The binder covers a largely helical face of its target, a colicin D immunity protein domain-containing protein from Cyanobacteriota. On this surface, aromatic and aliphatic side chains lie among acidic ones, with loops on either side.

Target sequence: MKKYIILLEDFLSKKIDTNKFEQIFLQIFKDEEIFYSEIEFQVLDKLFGDVDAYCNDPNLIEDPEFEITEEELRLSAKKTLDQLVELENI

Starting minibinder, 93 residues: MSVKEKIKAYKKEADRLIARIQRPDLSPEEIKEALEDGLDYAAELMEAAEDAPYEPSFTEEEQLQLKNALIKESRLLGHAVRQKKRQVRKEAQ

Modelled complex:
């Protein structure tokens, strides 16, 4: 969990931009061989869905009800960080 | 076959399909075929994930590990498909 928390903190503090965040998140998610708990997996899977729905080129948005903006992705990242920090404290 | 070996086998095939989709030199017909094969396998992964809790040779913990791993691989493969579709649309403009 700590590598996701560090990544989310870097993204939310704007140390990395959205494209870099997406790249690093997808690589960590891909390299994870065994997920932690069902709850932890559900939290990360929800974030994946938002990363996957993110489109940084508005001319390429095919379904605006499904695809999301950077602002929406940042809200999702904030929620995910709060959830992961809470799970680490349990 | 252990749950870890089974997960690696699914990941290997998913990674092969992702690499095929991401090739830069595909013809339009090869792209169409790669995307269709990718979506078909992503659906197979999700079906297998739905069946994982009922695998009698694995413990409940192993069943959960298998389920989550299969969902993950399906998600990553689906993402590769959608990214390729976006790339094709951009190049067509």
């Amino acid at each position: 969990m700590k590598k996701y928390i560090i990544l989310l903190e870097d993204f939310l503090s704007k140390k990395i931009d959205t494209n870099k965040f997406e790249q690093i998140f997808l690589q960590i998610f891909k390299d994870e061989e065994i997920f932690y708990s069902e709850i932890e997996f559900q939290v990360l899977d929800k974030l994946f869905g938002d990363v996957d729905a993110y489109c940084n080129d508005p001319n390429l948005i095919e379904d605006p009800e499904f695809e999301i903006t950077e602002e929406e992705l940042r809200l999702s990242a904030k929620k995910t960080l709060d959830q992961l920090v809470e799970l680490e404290n349990i | 076959m252990s749950v870890k070996e089974k997960i690696k086998a699914y990941k290997k095939e998913a990674d092969r399909l992702i690499a095929r989709i991401q090739r830069p030199d595909l013809s339009p017909e090869e792209i169409k075929e790669a995307l269709e094969d990718g979506l078909d396998y992503a659906a197979e992964l999700m079906e297998a994930a739905e069946d994982a809790p009922y695998e009698p040779s694995f413990t409940e913990e192993e069943q959960l590990q298998l389920k989550n791993a299969l969902i993950k691989e399906s998600r990553l493969l689906g993402h590769a498909v959608r990214q390729k579709k976006r790339q094709v649309r951009k190049e067509a403009q």

Every structure and every verdict on binding here comes from computation, not from experiment. Each round makes one or more swaps in the reference, the best binder so far.

## Round 1

Problem: What follows from K to E at position 11, I to K at position 71 and K to F at position 72? In binder helix 1, K11 grazes target K30. In helix 3, I71 rests on target F41, while K72 hydrogen-bonds to the target backbone at F29, K30 and E32.

Solution: The trio is predicted to weaken binding. E11 has no steady partner, K71 still meets F41, and F72 lies against F29, E32 and F41. The lost hydrogen bonds may matter, but the swaps cannot be judged separately here.

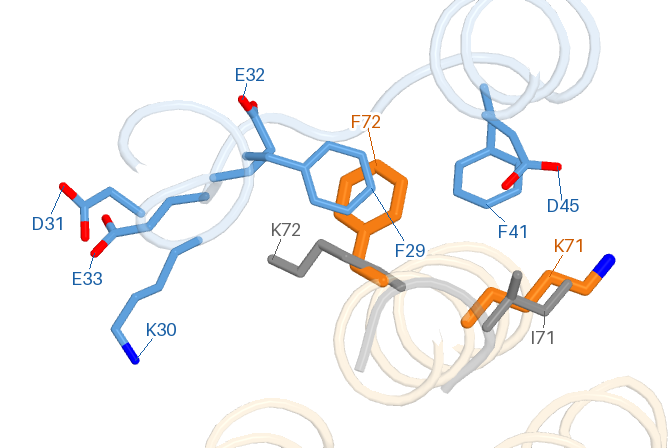
K to F at position 72 and I to K at position 71, with old side chains gray, new ones orange, and target residues, including F29 and F41, blue. The close-ups each come from a single predicted structure, whose polar contacts are dashed; the description keeps to bonds found in a majority of the models.

## Round 2

Problem: Binder D15, in helix 1, only brushes target K30. What does D to G at position 15 do?

Solution: The prediction hardly moves, and the reference stays. Glycine makes no steady contact, but there seems little to lose.

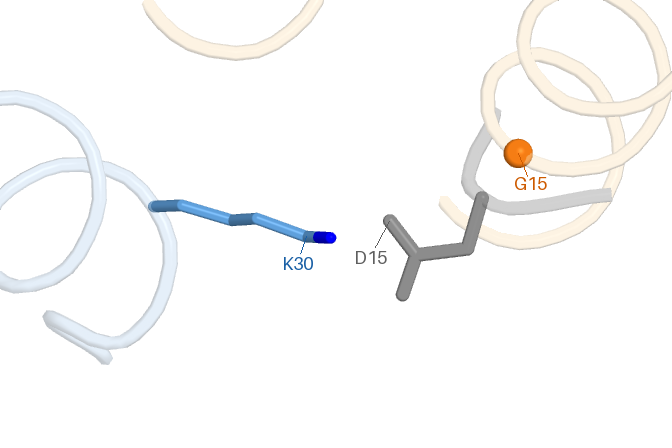
D to G at position 15, beside target K30.

## Round 3

Problem: How do K to Y at position 11, Q to R at position 65 and L to E at position 76 fare? K11 skims target K30; in helix 3, Q65 touches target I34, and L76 meets target K30 and F48.

Solution: They come out behind in the prediction. Y11 finds no lasting contact, R65 scarcely reaches I34, and E76 keeps the leucine's neighbours. A charge beside the F48 ring is one plausible cost.

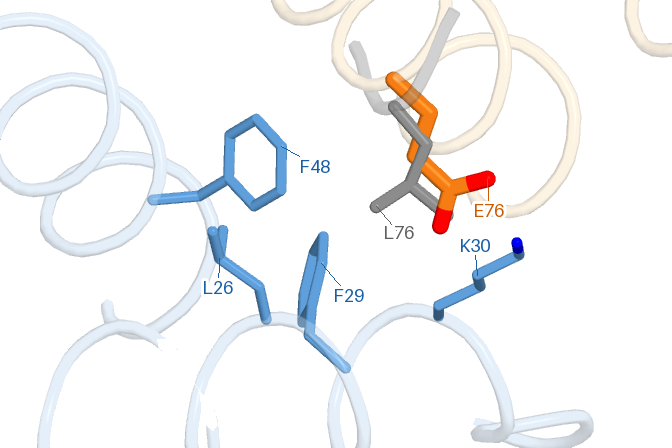
L to E at position 76, near target K30 and F48.

## Round 4

Problem: Binder K72 leans on target F29 and bonds to the nearby backbone. What about K to E at position 72 alone?

Solution: The predicted effect is negative. E72 touches target F29 and F41 without the backbone bonds, probably because glutamate cannot donate hydrogen bonds to carbonyl oxygens. A new bond from binder Q93 to the backbone of target N59 does not compensate.

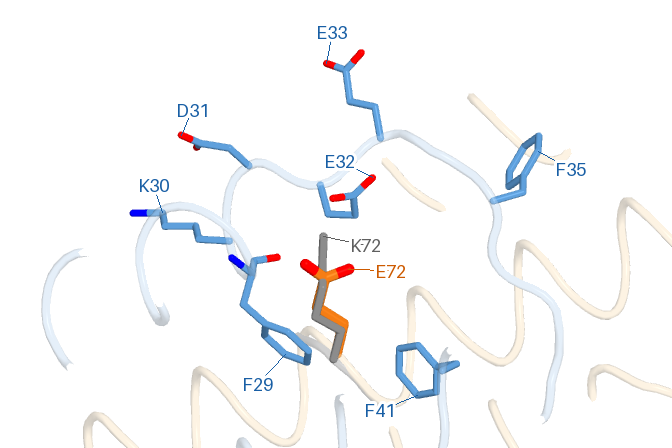
K to E at position 72, with target F29, K30, E32 and F41.

## Round 5

Problem: Near the end of helix 3, K90 lies against L60 in a target loop. How does K to F at position 90 compare?

Solution: It is predicted to strengthen binding and is carried forward. F90 keeps the contact, and a nonpolar ring likely suits leucine better than a charged side chain does. Elsewhere, binder N68 gains a hydrogen bond to target E38, and binder R75 settles against target D45.

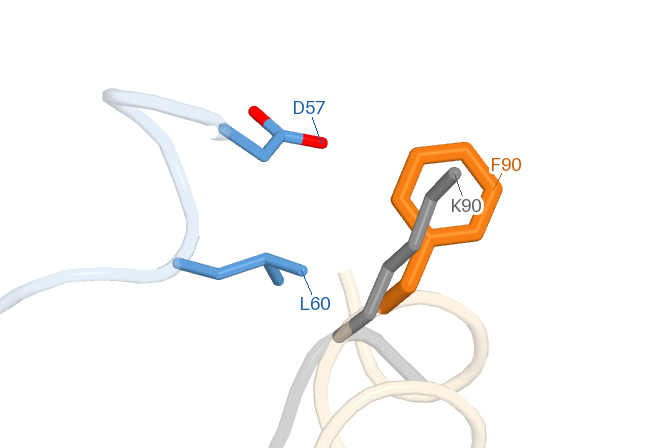
K to F at position 90, near target D57 and L60.

## Round 6

Problem: Binder L76 sits against target K30 and F48. What comes of L to F at position 76?

Solution: This variant is predicted to bind better and becomes the reference. F76 also reaches target L26 and F29, suggesting that it fills this hydrophobic patch more fully. Target K30 gains a salt bridge with binder D15 and contact with K72, though the like charge of binder K11 is now close.

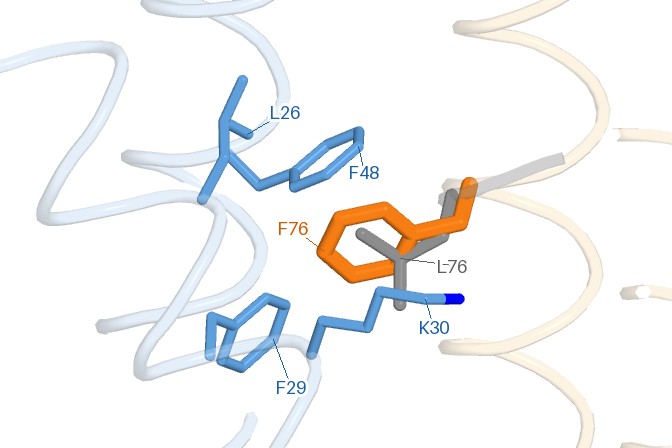
L to F at position 76, among target L26, F29, K30 and F48.

## Round 7

Problem: What happens with K to I at position 4, R to P at position 75 and F to Y at position 76? K4, in helix 1, grazes target I34. R75 pairs with target D45 and touches F48, and F76 occupies the hydrophobic patch.

Solution: The combination is predicted to be severely damaging. No reliable bound arrangement emerges, so new contacts cannot be read. Proline may disrupt helix 3, though the other swaps could contribute.

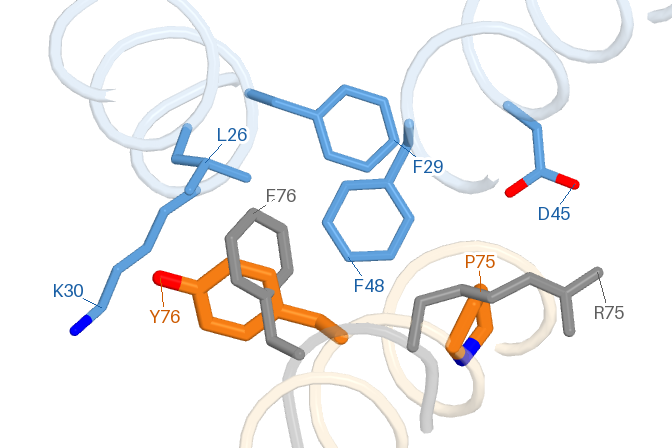
F to Y at position 76 and R to P at position 75, near target F29, D45 and F48.

## Round 8

Problem: Besides making its backbone bonds, binder K72 now touches target F29, K30 and F41. Where does K to W at position 72 rank?

Solution: It comes out far behind in the prediction. W72 contacts target F29, E32, F41 and L44, and binder Q65 shifts from target I34 to F35. The ring's packing apparently cannot replace the lost hydrogen bonds.

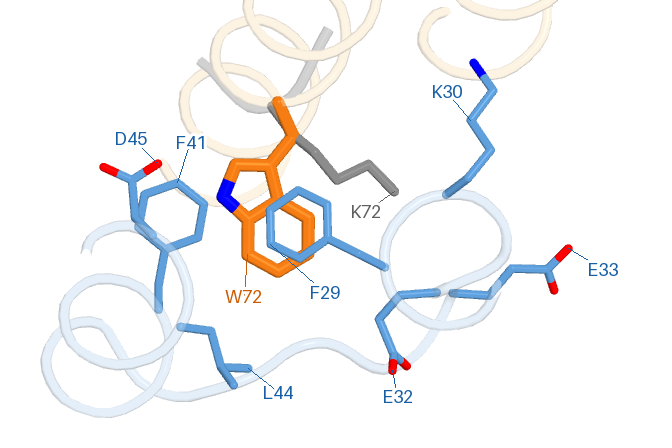
K to W at position 72, with target F29, E32, F41 and L44.

## Round 9

Problem: Binder F76 nestles among target L26, F29, K30 and F48. What is the effect of F to W at position 76?

Solution: Binding is predicted to weaken sharply. W76 loses F29, and the salt bridge from binder D15 to K30 disappears. The larger ring probably fits the patch poorly.

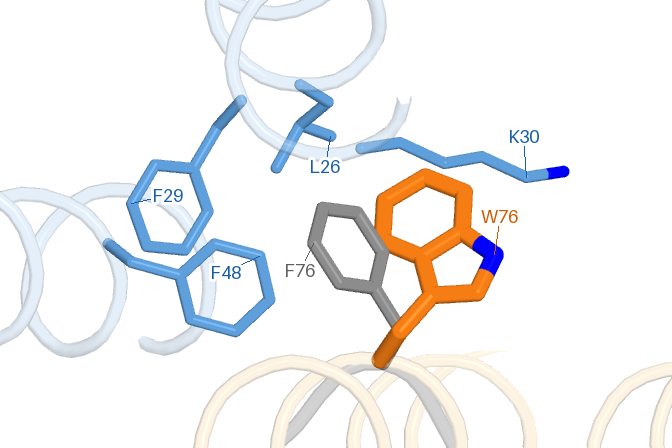
F to W at position 76, among target L26, F29, K30 and F48.

## Round 10

Problem: Binder K72 bonds to the backbone of target F29, K30 and E32. How does K to F at position 72 fare by itself?

Solution: The predicted effect is strongly negative. F72 rests on target F29 and F41 without those bonds, while binder D15 loses its salt bridge and Q65 leaves target I34. This site appears to need lysine's amino group, despite its aromatic surroundings.

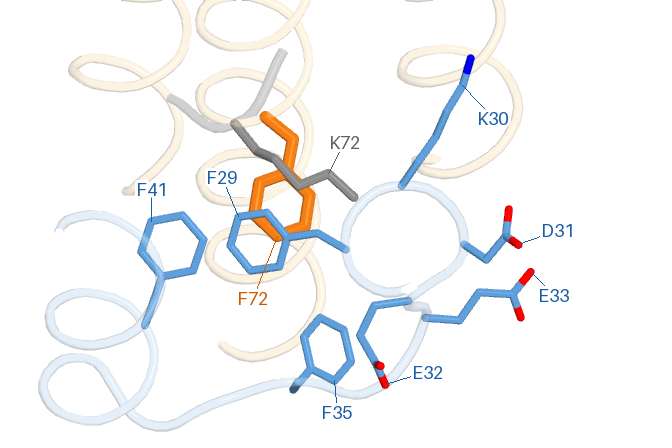
K to F at position 72, near target F29, K30, E32 and F41.

## Round 11

Problem: Binder D15 forms a salt bridge with target K30. What does D to Y at position 15 bring?

Solution: The variant is predicted to bind worse. Y15 holds no steady contact, and binder K72 no longer packs against K30. Unlike in round 2, there is a salt bridge to lose, which may explain the difference, as may tyrosine's bulk.

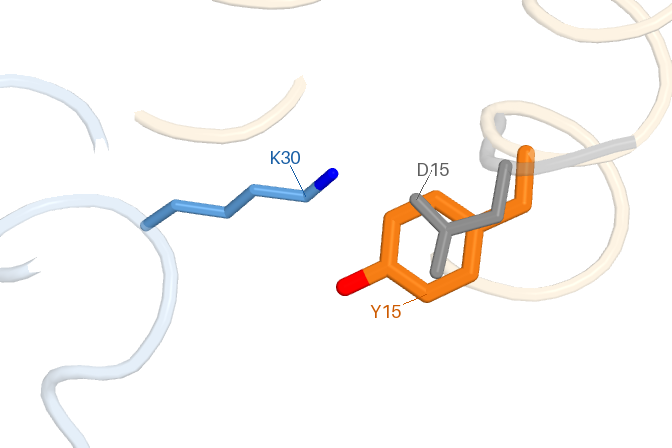
D to Y at position 15, beside target K30.

## Round 12

Problem: In helix 3, R86 bonds to the backbone of target D52 and Y54 and pairs with target E67. What follows from R to V at position 86?

Solution: The swap is predicted to be tolerated, leaving the reference unchanged. V86 merely brushes target L60. Binder K72 loses contact with target F41, while N68 regains a bond to target E38 that lapses in round 6. The contacts do not clearly explain why losing arginine costs so little.

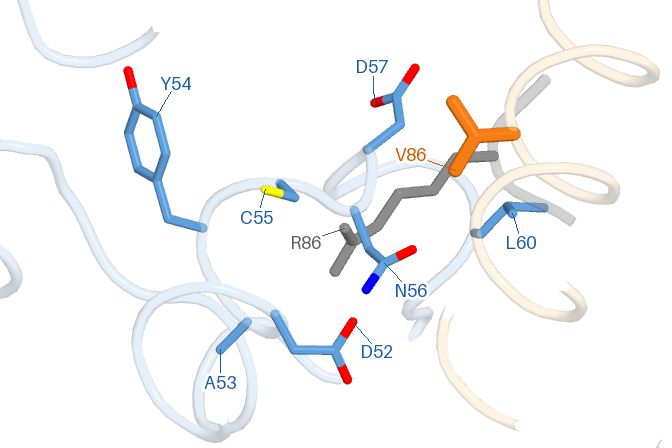
R to V at position 86, near target D52, Y54 and L60.

## Round 13

Problem: What about L to G at position 64, R to G at position 75 and R to L at position 86, all in helix 3? L64 touches target E38, R75 engages target D45 and F48, and R86 holds target D52, Y54 and E67.

Solution: The set comes out ahead in the prediction, and all three swaps are kept. G64 has no steady partner, G75 skims F48, and L86 grazes target L60. Binder H79 loses F48, but N68 bonds to E38, and binder R82 gains a backbone bond to D52 and contact with target A53. The helix may seat differently, though no single swap can take the credit.

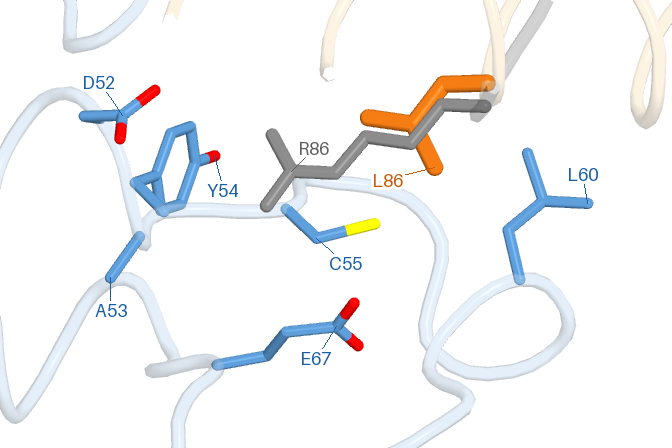
R to L at position 86, with target D52, Y54, L60 and E67.

## Round 14

Problem: In helix 3, R82 bonds to the backbone of target D52 and A53 and forms a salt bridge with target E67. How does R to Y at position 82 compare?

Solution: It is predicted to bind far worse, and the binder cannot be placed with confidence. Tyrosine presumably lacks the charge and flexibility that suit this acidic site.

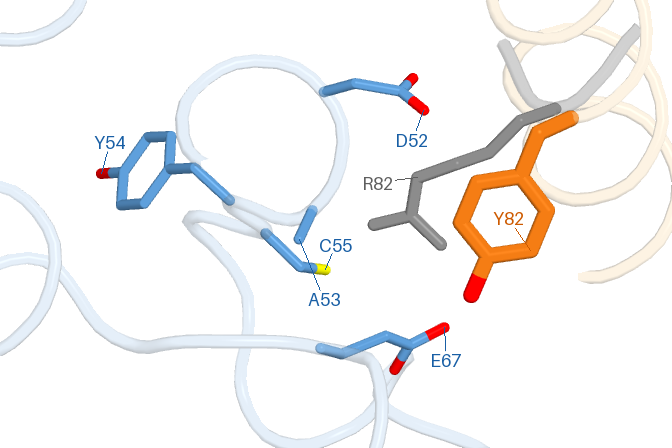
R to Y at position 82, overlaid on the reference pose near target D52, A53 and E67.

## Round 15

Problem: Binder K4 now rests on I34 in a target loop. Does K to M at position 4 change anything?

Solution: The predicted effect is neutral, so K4 stays. Methionine also lies against I34, suggesting that this contact needs no charge.

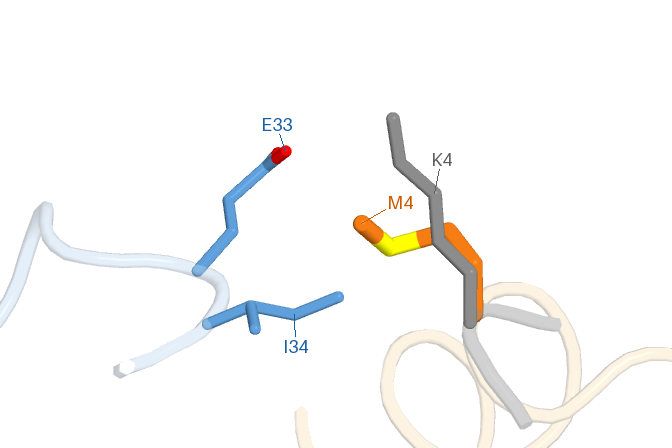
K to M at position 4, beside target E33 and I34.

## Round 16

Problem: Late in helix 3, R89 bonds to the backbone of target L60 and pairs with target E62. What does R to A at position 89 do?

Solution: It comes out about level in the prediction and is not kept. A89 hardly reaches E62, and binder H79 loses target L26. The arginine's bonds may add little because water competes for them.

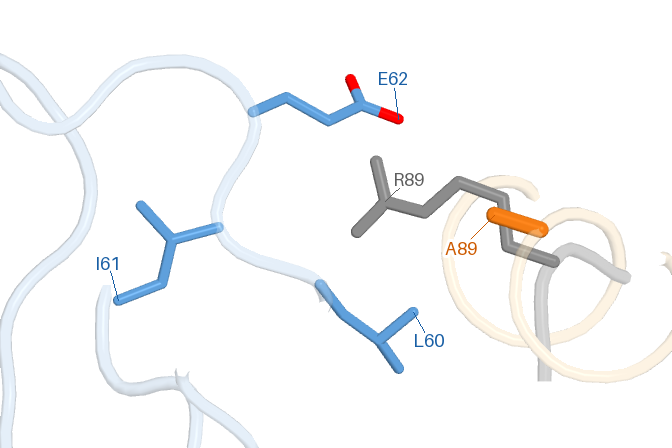
R to A at position 89, near target L60, I61 and E62.

## Round 17

Problem: Binder R82 engages target D52, A53 and E67. Where does R to K at position 82 rank?

Solution: Lysine is predicted to be tolerated, without displacing the reference. K82 retains only the backbone bond to D52, so a flexible, positive hydrogen-bond donor may be enough.

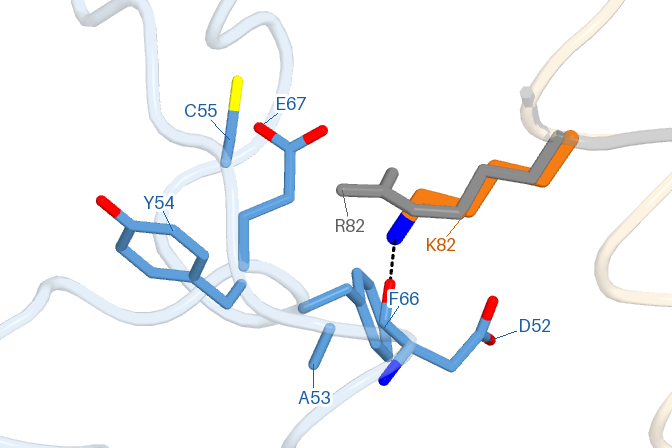
R to K at position 82, with target D52, A53 and E67.

## Round 18

Problem: What results from N to D at position 68, I to L at position 71 and L to F at position 86? N68 bonds to target E38, both N68 and I71 touch target F41, and L86 brushes target L60.

Solution: Together they are predicted to weaken binding greatly, leaving no dependable model of the complex. Repulsion between D68 and E38 is plausible, but that swap is not tested alone.

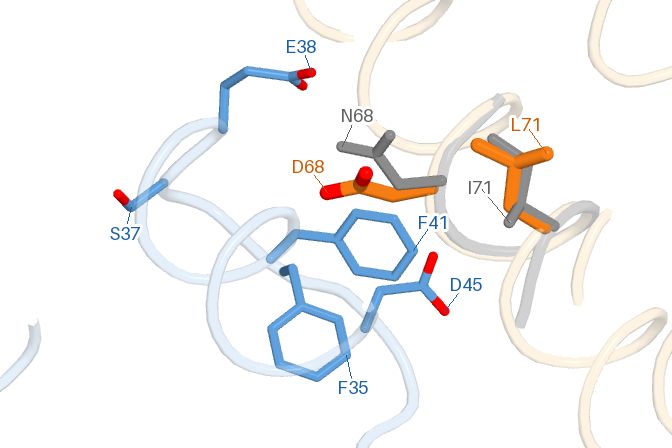
N to D at position 68 and I to L at position 71, overlaid on the reference pose near target E38 and F41.

## Round 19

Problem: How do K to T at position 72, R to K at position 82 and R to I at position 89 fare? The old residues bond to the target backbone around K30, D52 and L60, respectively.

Solution: The variant falls behind in the prediction. T72 touches target F29 and F35 without backbone bonds, K82 keeps its bond to D52, and I89 skims L60. Binder K11 gains a bond to the K30 backbone. Since rounds 16 and 17 show some tolerance at the other two positions, losing K72 is the likeliest cause.

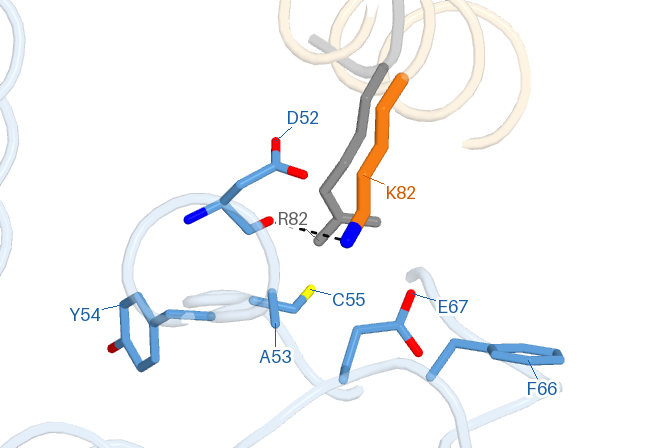
R to K at position 82, near target D52, A53 and E67.

## What the predictions favor

The best design is the reference from round 13, predicted to bind far better than the start. It carries K to F at position 90, L to F at position 76, L to G at position 64, R to G at position 75 and R to L at position 86.

Final sequence: MSVKEKIKAYKKEADRLIARIQRPDLSPEEIKEALEDGLDYAAELMEAAEDAPYEPSFTEEEQGQLKNALIKESGFLGHAVRQKKLQVRFEAQ

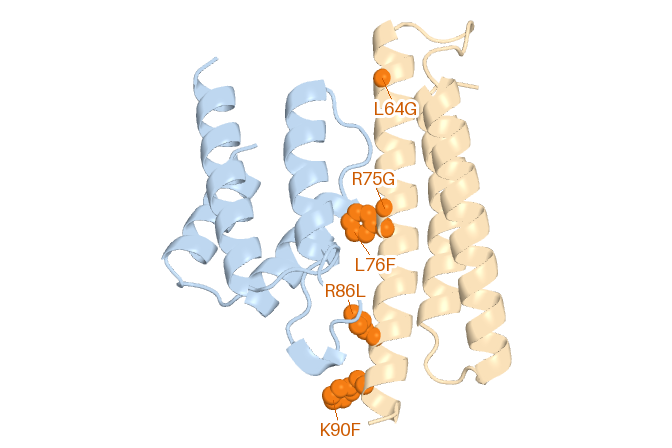
The whole final complex, with the target pale blue, the binder pale orange and side chains that differ from the start as orange spheres.

Binder helix 3 carries most of the interface. The predictions favor phenylalanine at position 76 for the patch around target F29 and F48, and at position 90 for target L60. They favor lysine at 72 and arginine or lysine at 82, both bonding to the target backbone. In support, binder D15 pairs with target K30, while N68 and I71 cover target F41. Positions 4, 86 and 89 accept the nonpolar swaps tried singly, whereas glycines at 64 and 75 are supported only together with L86.

The predictions argue against aromatic or acidic residues at 72, tryptophan at 76, and tyrosine at 15 or 82. Proline at 75 and acids at 68 or 76 also look risky, though that evidence comes only from combined swaps.